The starting design is a nanobody of 120 residues, set against a DUF2285 domain-containing protein from Alphaproteobacteria. Everything said here about structures and outcomes comes from prediction, and none of it has been measured.

Target sequence: MSDPADVPGEHIPLDTAELTDYDRAHFKHYIMMLDGDAAGASWQEIMRIVFQVDPDADPARCKRRFDAHLSRARWMTRKGYKQLLDEHR

Starting nanobody: QVQLQESGGGLVQAGGSLRLSCAASGRTDDILTMAWFRQTPGKEREFVAAIFLSLGKTLYADSVKGRLTISRGNAKNTVSLQMNVLKPDDTAVYYCAARDLLRIGGGFYWGQGTQVTVSS

Computed backbone of the complex, before any changes:
Amino acid sequence: MSDPADVPGEHIPLDTAELTDYDRAHFKHYIMMLDGDAAGASWQEIMRIVFQVDPDADPARCKRRFDAHLSRARWMTRKGYKQLLDEHR
Amino acid sequence: QVQLQESGGGLVQAGGSLRLSCAASGRTDDILTMAWFRQTPGKEREFVAAIFLSLGKTLYADSVKGRLTISRGNAKNTVSLQMNVLKPDDTAVYYCAARDLLRIGGGFYWGQGTQVTVSS
Repeated sequence: MSDPADVPGEHIPLDTAELTDYDRAHFKHYIMMLDGDAAGASWQEIMRIVFQVDPDADPARCKRRFDAHLSRARWMTRKGYKQLLDEHR
Repeated sequence: QVQLQESGGGLVQAGGSLRLSCAASGRTDDILTMAWFRQTPGKEREFVAAIFLSLGKTLYADSVKGRLTISRGNAKNTVSLQMNVLKPDDTAVYYCAARDLLRIGGGFYWGQGTQVTVSS
């Protein structure tokens, strides 16, 4: 399993008011994270299952990625999903 | 919208097996997640297992790992829960749940439930 470089904007969604291309590519991952979190799964299990990464290889970085993606996923439920639905019309 | 129909519940002796099934009908093209929950009287619904249909990945509650298995059924938008080595503590109403793209902020669709009773 490769461990991609931690470059801003490539492996962490941007905290912006607009839907981004990264969001469009990862929308299903966001929903799976939300469902896993609500089910009580640990952040490590969510990252392993949803993003297919090893959380033990670099736990601090993996946790940062989890937190950023979960925060963005919650934004999607409040704001971004409406824009995404309009694009699928 | 989406309707869910569970089947396969019943009475079984401890150590036995059951296979539950859930079929989704209605507007099913955008279902992203299907899952099983269970509930005993006086308690909140408890997550059992989920399958993320687009990725084919599964997630289990710790209490059921190794004994219960969620899988896709033979028909589209059908899932099964194979329940092995059943214990009296597995006695509950089992609910199928689904999340679709159009109802992300509104939660799961729920089935009516099917009773599983495990006798000692």

Numbering runs sequentially along each chain, without an antibody scheme. The nanobody lies across a largely helical surface. In CDR1, L32 touches the target's K28 and I31, and T33 hydrogen-bonds to its D35. In CDR2, F52 and L55 meet the target's M32, F52 and K57 its I49, and L59 its A41 and E45.

From CDR3, R99 forms a salt bridge with the target's D35, with F108 alongside, while L101 and I104 cover a patch made of the target's F27, I31, T77 and L85. In the framework, F47 rests on the target's A39 and K65 pairs with its E45. Each variant is made from the best design so far, the template, and compared with it.

## Variant 1: L55E and I104Y

The nanobody's L55 lies against the target's M32, and its I104 against F27, I31 and T77. With glutamate and tyrosine in their places, predicted binding is much stronger, and both mutations enter the template.

E55 still touches M32, but Y104 finds no lasting partner. Elsewhere, K57 gains a hydrogen bond to the backbone of the target's I49, L59 reaches its I46 and F47 its G40, while F52 lets go of I49. The gain may come from this reseating of CDR2 and the nearby framework, though neither mutation can be credited alone.

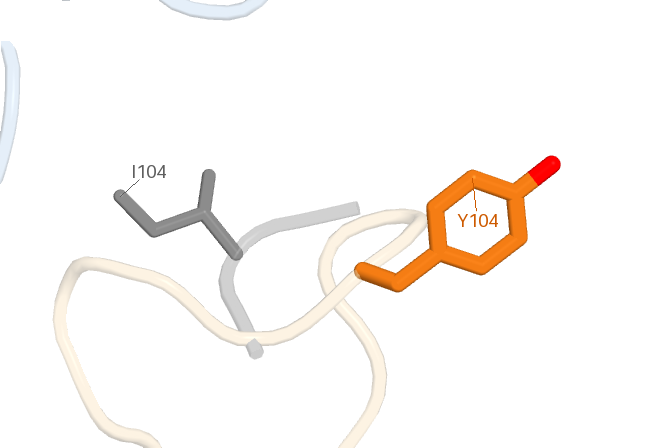
I104Y, with the old binder overlaid on the new pose: the old side chain is gray and the new one orange, and target residues, blue in these close-ups, are too distant to appear. In every panel, a dashed line is a polar contact in that particular model; only those that persist from model to model count as bonds in the text.

## Variant 2: R99S and F108W

Both mutations fall in CDR3, where R99 holds the salt bridge to the target's D35 and F108 covers its A38 and A39. The variant underperforms in silico and is set aside.

S99 hydrogen-bonds to D35 but offers it no countercharge. W108 keeps only A39, and the nanobody's L59 loses the target's A41. The missing salt bridge is a plausible cause, but the larger ring may contribute.

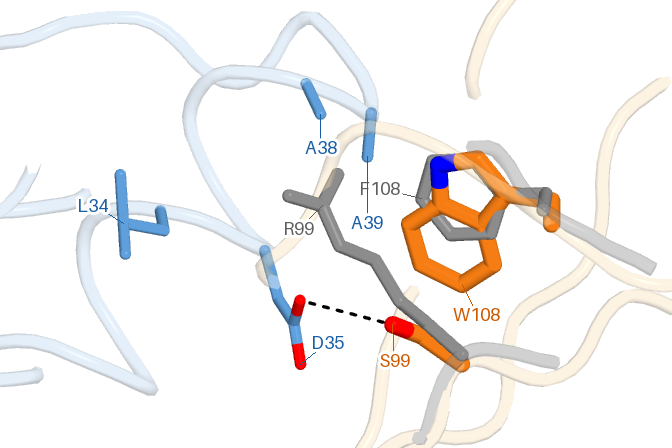
R99S and F108W beside the target's L34, D35, A38 and A39.

## Variant 3: E55Y

The nanobody's E55, which touches the target's M32, becomes tyrosine. Predicted binding is much weaker, so the glutamate stays.

Y55 hydrogen-bonds to the backbone of M32 and lies against the target's G36, A41, I46 and I49, but the nanobody now docks differently. The ring appears to claim surface that L59 and K57 use in the template. A residue can enrich its own contacts at the expense of the whole interface.

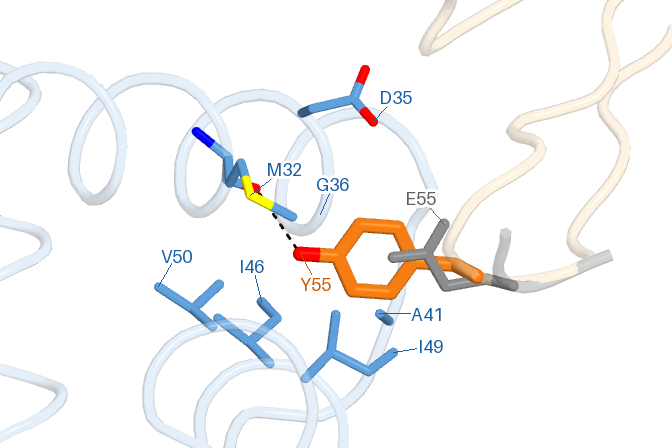
E55Y near the target's M32, G36, A41, I46 and I49, with the old binder overlaid on the new pose.

## Variant 4: F52V

Valine replaces the CDR2 phenylalanine that leans on the target's M32. This variant underperforms badly in silico, and the model cannot place it reliably. Methionine sits well against aromatic rings, and a short, branched valine probably cannot fill the same space.

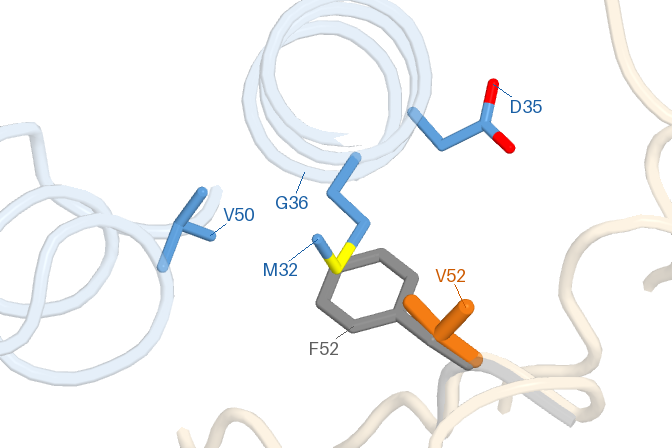
F52V superposed on the template's pose, near the target's M32, D35, G36 and V50.

## Variant 5: K57I and T58L

The nanobody's K57 lies along the target's I49 and hydrogen-bonds to the backbone of I49 and V50, while T58 only grazes E45 and I49. Making both hydrophobic leaves predicted binding far weaker, with no dependable pose.

Lysine's amino group suits the free carbonyls at the end of a helix, and isoleucine has nothing to offer them. That is a likely cost, although this pair does not separate it from T58L.

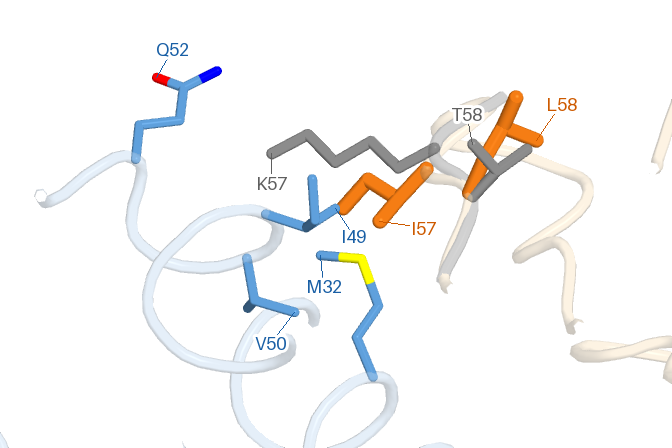
K57I and T58L superposed on the template's pose, near the target's M32, I49, V50 and Q52.

## Variant 6: F52Y and R99Y

Tyrosine goes in at both F52, a partner of the target's M32, and R99, the partner of its D35. The result falls far below the template in silico, and its placement is uncertain. One mutation adds a hydroxyl at a hydrophobic contact and the other removes a charge pair, so either could be responsible.

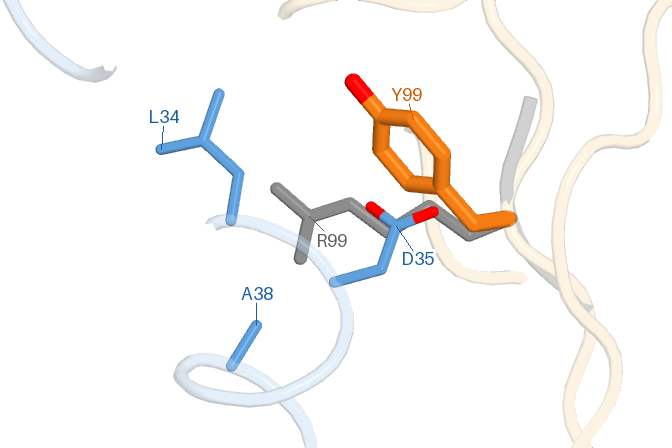
R99Y superposed on the template's pose, beside the target's L34, D35 and A38.

## Variant 7: R99N

Here R99 alone changes, trading its salt bridge to the target's D35 for a short, neutral amide. Predicted binding is much weaker, and no trustworthy pose emerges.

Arginine's charge and reach therefore seem to matter in their own right. The contacts do not explain why serine, paired with F108W, costs less than asparagine.

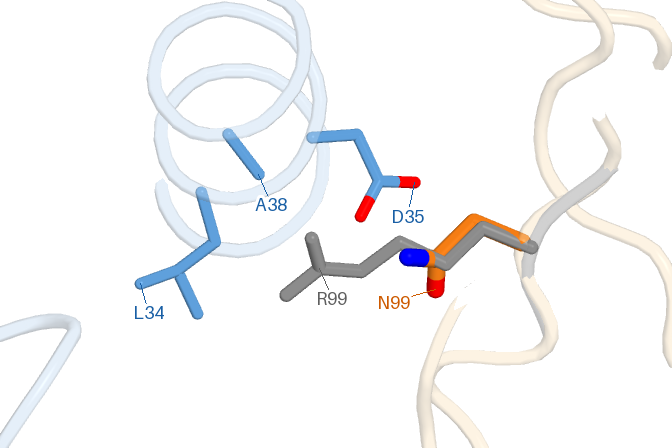
R99N superposed on the template's pose, with the target's L34, D35 and A38.

## Variant 8: E55Y and G106R

Tyrosine again replaces E55 at the target's M32, now together with arginine at G106, a CDR3 residue with no consistent target contact. In silico, the pair underperforms by a wide margin.

The pose shifts, with Y55 hydrogen-bonding to the backbone of M32 and spreading over the target's D35, G36, A41, I46 and I49. R106 reaches the target's Y81, and Y104 its L34. Meanwhile, the nanobody's L32, T33 and F37 lose their packing against I31, D35 and A39, respectively. Y55 again seems to pull the nanobody out of register, and R106 does not rescue it.

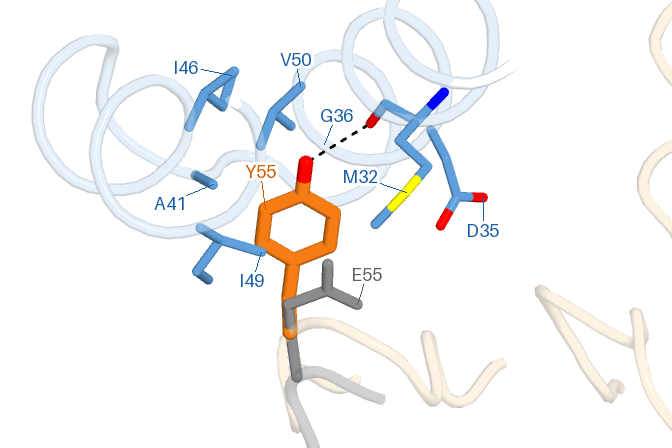
E55Y among the target's M32, D35, G36, A41, I46 and I49, with the old binder overlaid on the new pose.

## Variant 9: T33V

The nanobody's T33 sits against the target's D35 and hydrogen-bonds to it. Valine keeps the shape but swaps the hydroxyl for a methyl. Predicted binding becomes far weaker, and the docking is unresolved. With size nearly unchanged, the likely cause is the lost hydrogen bond, which would leave a carboxylate facing a nonpolar group.

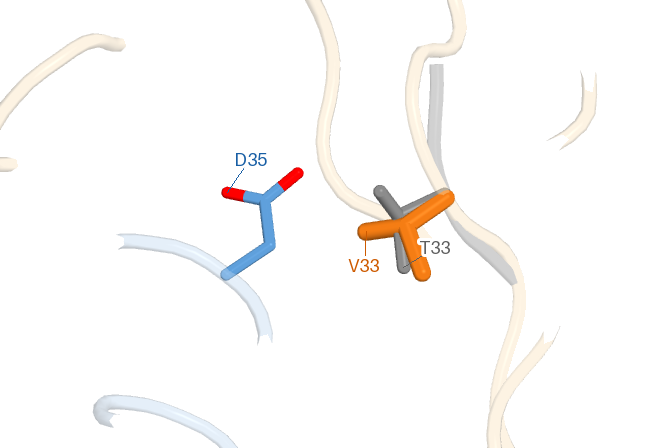
T33V superposed on the template's pose, next to the target's D35.

## Variant 10: L59F

In the template, L59 nestles among the target's A41, E45, I46 and I49. Phenylalanine here underperforms heavily in silico and yields no convincing pose. It is still hydrophobic, so the trouble is probably shape: a broad, rigid ring in a hollow that fits leucine.

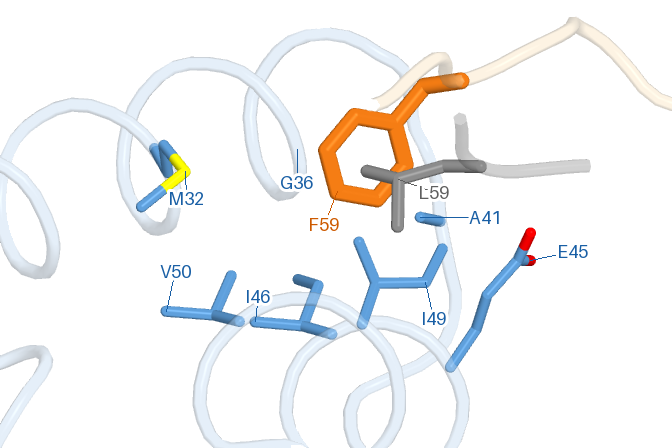
L59F near the target's G36, A41, E45, I46 and I49.

## Variant 11: K57Y

This mutation changes only K57, which runs along the target's I49 and bonds to the backbone of I49 and V50. The variant is predicted to bind much more weakly, and the model settles on no clear arrangement. Tyrosine can donate a hydrogen bond, but it presumably lacks the flexibility and charge that suit lysine to those carbonyls.

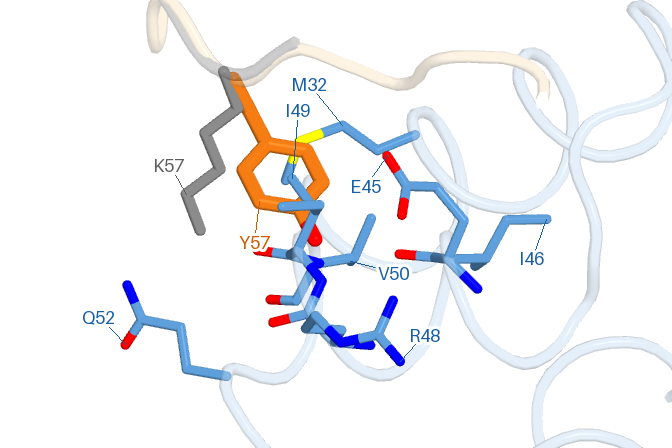
K57Y superposed on the template's pose, near the target's E45, R48, I49, V50 and Q52.

## Variant 12: L59H

Histidine takes the place of L59 between the target's A41, E45, I46 and I49. Again predicted binding is far weaker, with no reliable placement. Even a smaller ring, with E45 nearby as a possible polar partner, seems a poor substitute for an aliphatic side chain in this mostly nonpolar hollow.

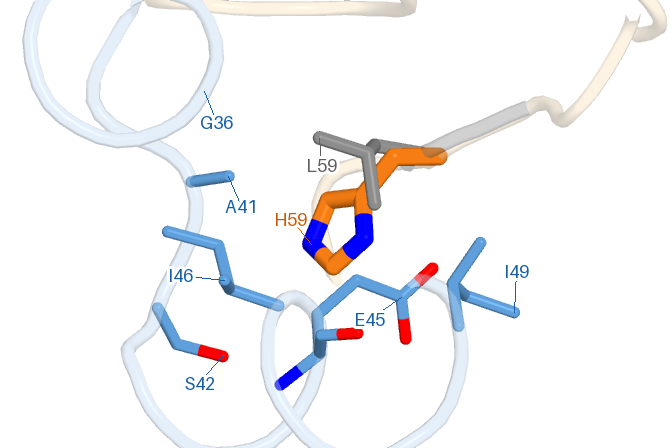
L59H superposed on the template's pose, near the target's A41, E45, I46 and I49.

## Variant 13: S54Y and K57Q

The nanobody's S54 just brushes the target's K28, while K57 grips the backbone at I49 and V50. With tyrosine and glutamine there, the variant greatly underperforms in silico and cannot be docked with confidence.

Glutamine is flexible and polar, but shorter than lysine and neutral. Its result fits the other substitutions at 57, though the bulk added at 54 could also be to blame.

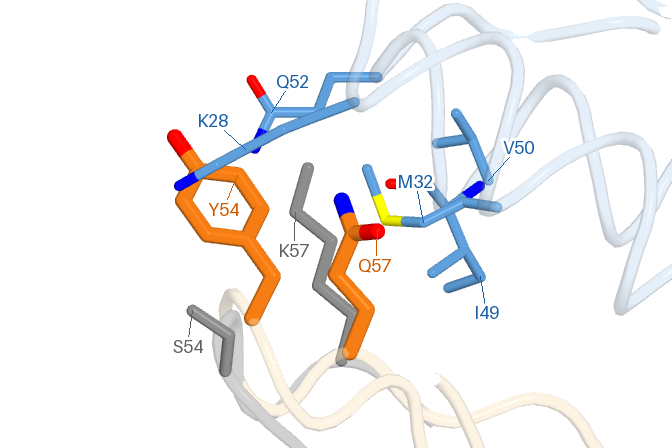
S54Y and K57Q superposed on the template's pose, near the target's K28, M32, I49, V50 and Q52.

## Variant 14: R99P

Proline replaces R99, the nanobody's charged partner for the target's D35. The prediction is for much weaker binding, in a pose too uncertain to interpret. Like every replacement tried here, proline gives up the salt bridge, and it may also distort the base of CDR3.

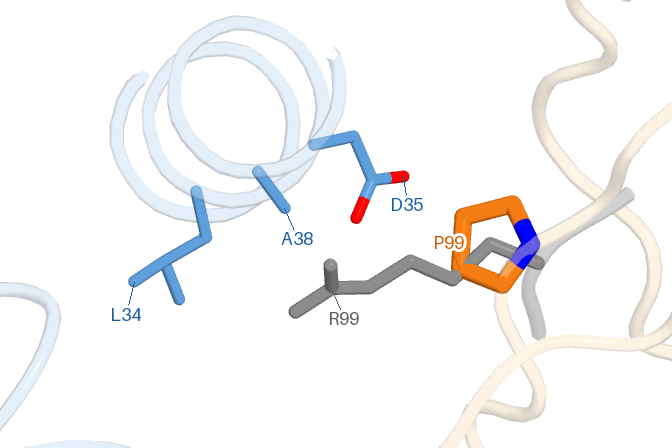
R99P superposed on the template's pose, by the target's L34, D35 and A38.

## Variant 15: Y104L

The nanobody's Y104, which has no stable contact with the target, becomes leucine. This variant outperforms the template in silico and takes its place.

L104 settles against the target's I31, L34 and T77, although the nanobody's L32 loses I31. The patch overlaps the one that the original isoleucine touched, so it appears to accommodate a medium aliphatic side chain better than a large, polar-tipped ring. This also suggests that variant 1 improved without much help from its tyrosine.

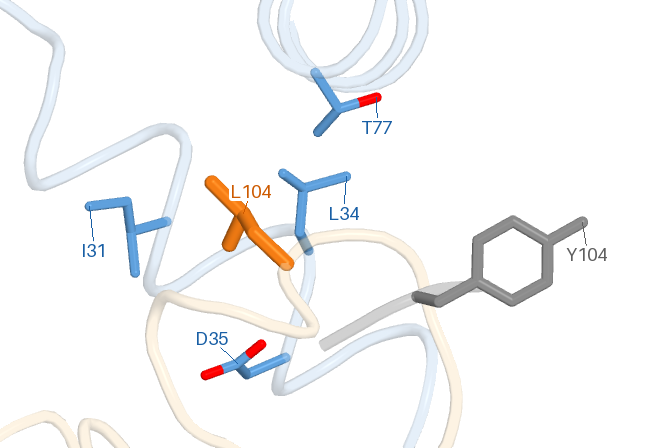
Y104L with the target's I31, L34, D35 and T77, the old binder overlaid on the new pose.

## Variant 16: T33S and L59Y

These mutations alter T33, hydrogen-bonded to the target's D35, and L59, seated among its A41, E45, I46 and I49. Against the updated template, predicted binding is far weaker and the pose is doubtful.

Serine keeps a hydroxyl, whereas tyrosine is another ring at a position where rings have fared poorly. L59Y could well account for the loss, which leaves the effect of T33S unknown.

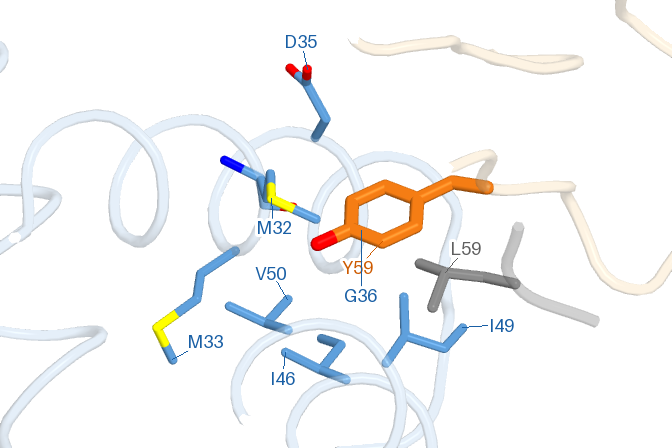
L59Y near the target's M32, G36, I46, I49 and V50.

## Variant 17: F52L

The nanobody's F52, still against the target's M32, is changed to leucine. A large drop in silico follows, with no secure pose. Leucine is bigger than valine yet also underperforms, so hydrophobicity alone seems insufficient. The flat face of phenylalanine probably matters, either against M32 or in supporting CDR2.

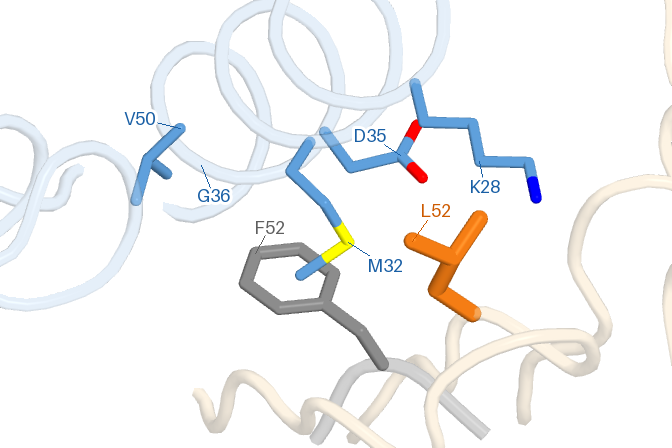
F52L near the target's K28, M32, D35, G36 and V50.

## Variant 18: T58N

Asparagine replaces T58, which only skims the target's E45 and I49. Predicted binding is essentially unchanged, and the template keeps its threonine. N58 makes the same glancing contacts, suggesting that this side chain contributes little, even though both its neighbors are sensitive.

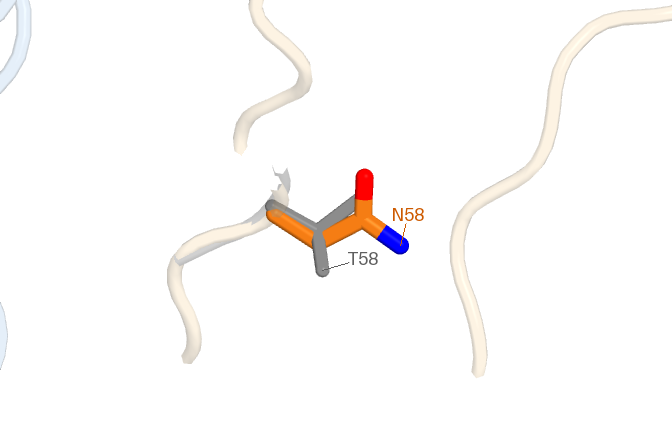
T58N, with no target residue near enough to be drawn.

## What the target wants

The best design overall is variant 15, which differs from the start by L55E and I104L. It far outperforms the start in silico, and its interface is predicted with confidence.

Final nanobody: QVQLQESGGGLVQAGGSLRLSCAASGRTDDILTMAWFRQTPGKEREFVAAIFLSEGKTLYADSVKGRLTISRGNAKNTVSLQMNVLKPDDTAVYYCAARDLLRLGGGFYWGQGTQVTVSS

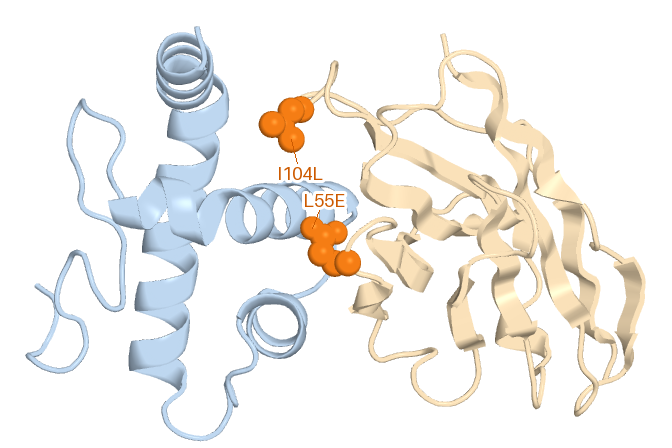
The final complex, with the target pale blue, the nanobody pale orange and the side chains changed by L55E and I104L as orange spheres.

The predictions favor a binder that meets the target's D35 with both a hydroxyl and a positive charge, supplied here by T33 and R99. In the final model, R99 also hydrogen-bonds to the backbone of the target's L34. In CDR2 they favor phenylalanine at 52 against M32, a long, flexible lysine at 57 for the backbone of I49, and leucine at 59 for the hollow formed by A41, E45, I46 and I49.

At the nanobody's position 104, leucine is preferred to tyrosine for the target's I31, L34 and T77. Glutamate at 55 is preferred to tyrosine, though its advantage over the original leucine is never isolated. Position 58 tolerates asparagine.

Around this core, the nanobody's F37, F47 and F108 cover the target's small residues from A38 to A41, while K65 and the backbone of Y60 engage its E45. None of these is mutated alone, so their importance is inferred from the model.

The predictions disfavor rings at 55, 57 and 59, smaller aliphatic residues at 52, and any loss of the polar partners of D35. Added bulk is worth little here if it moves the nanobody off the contacts it already has.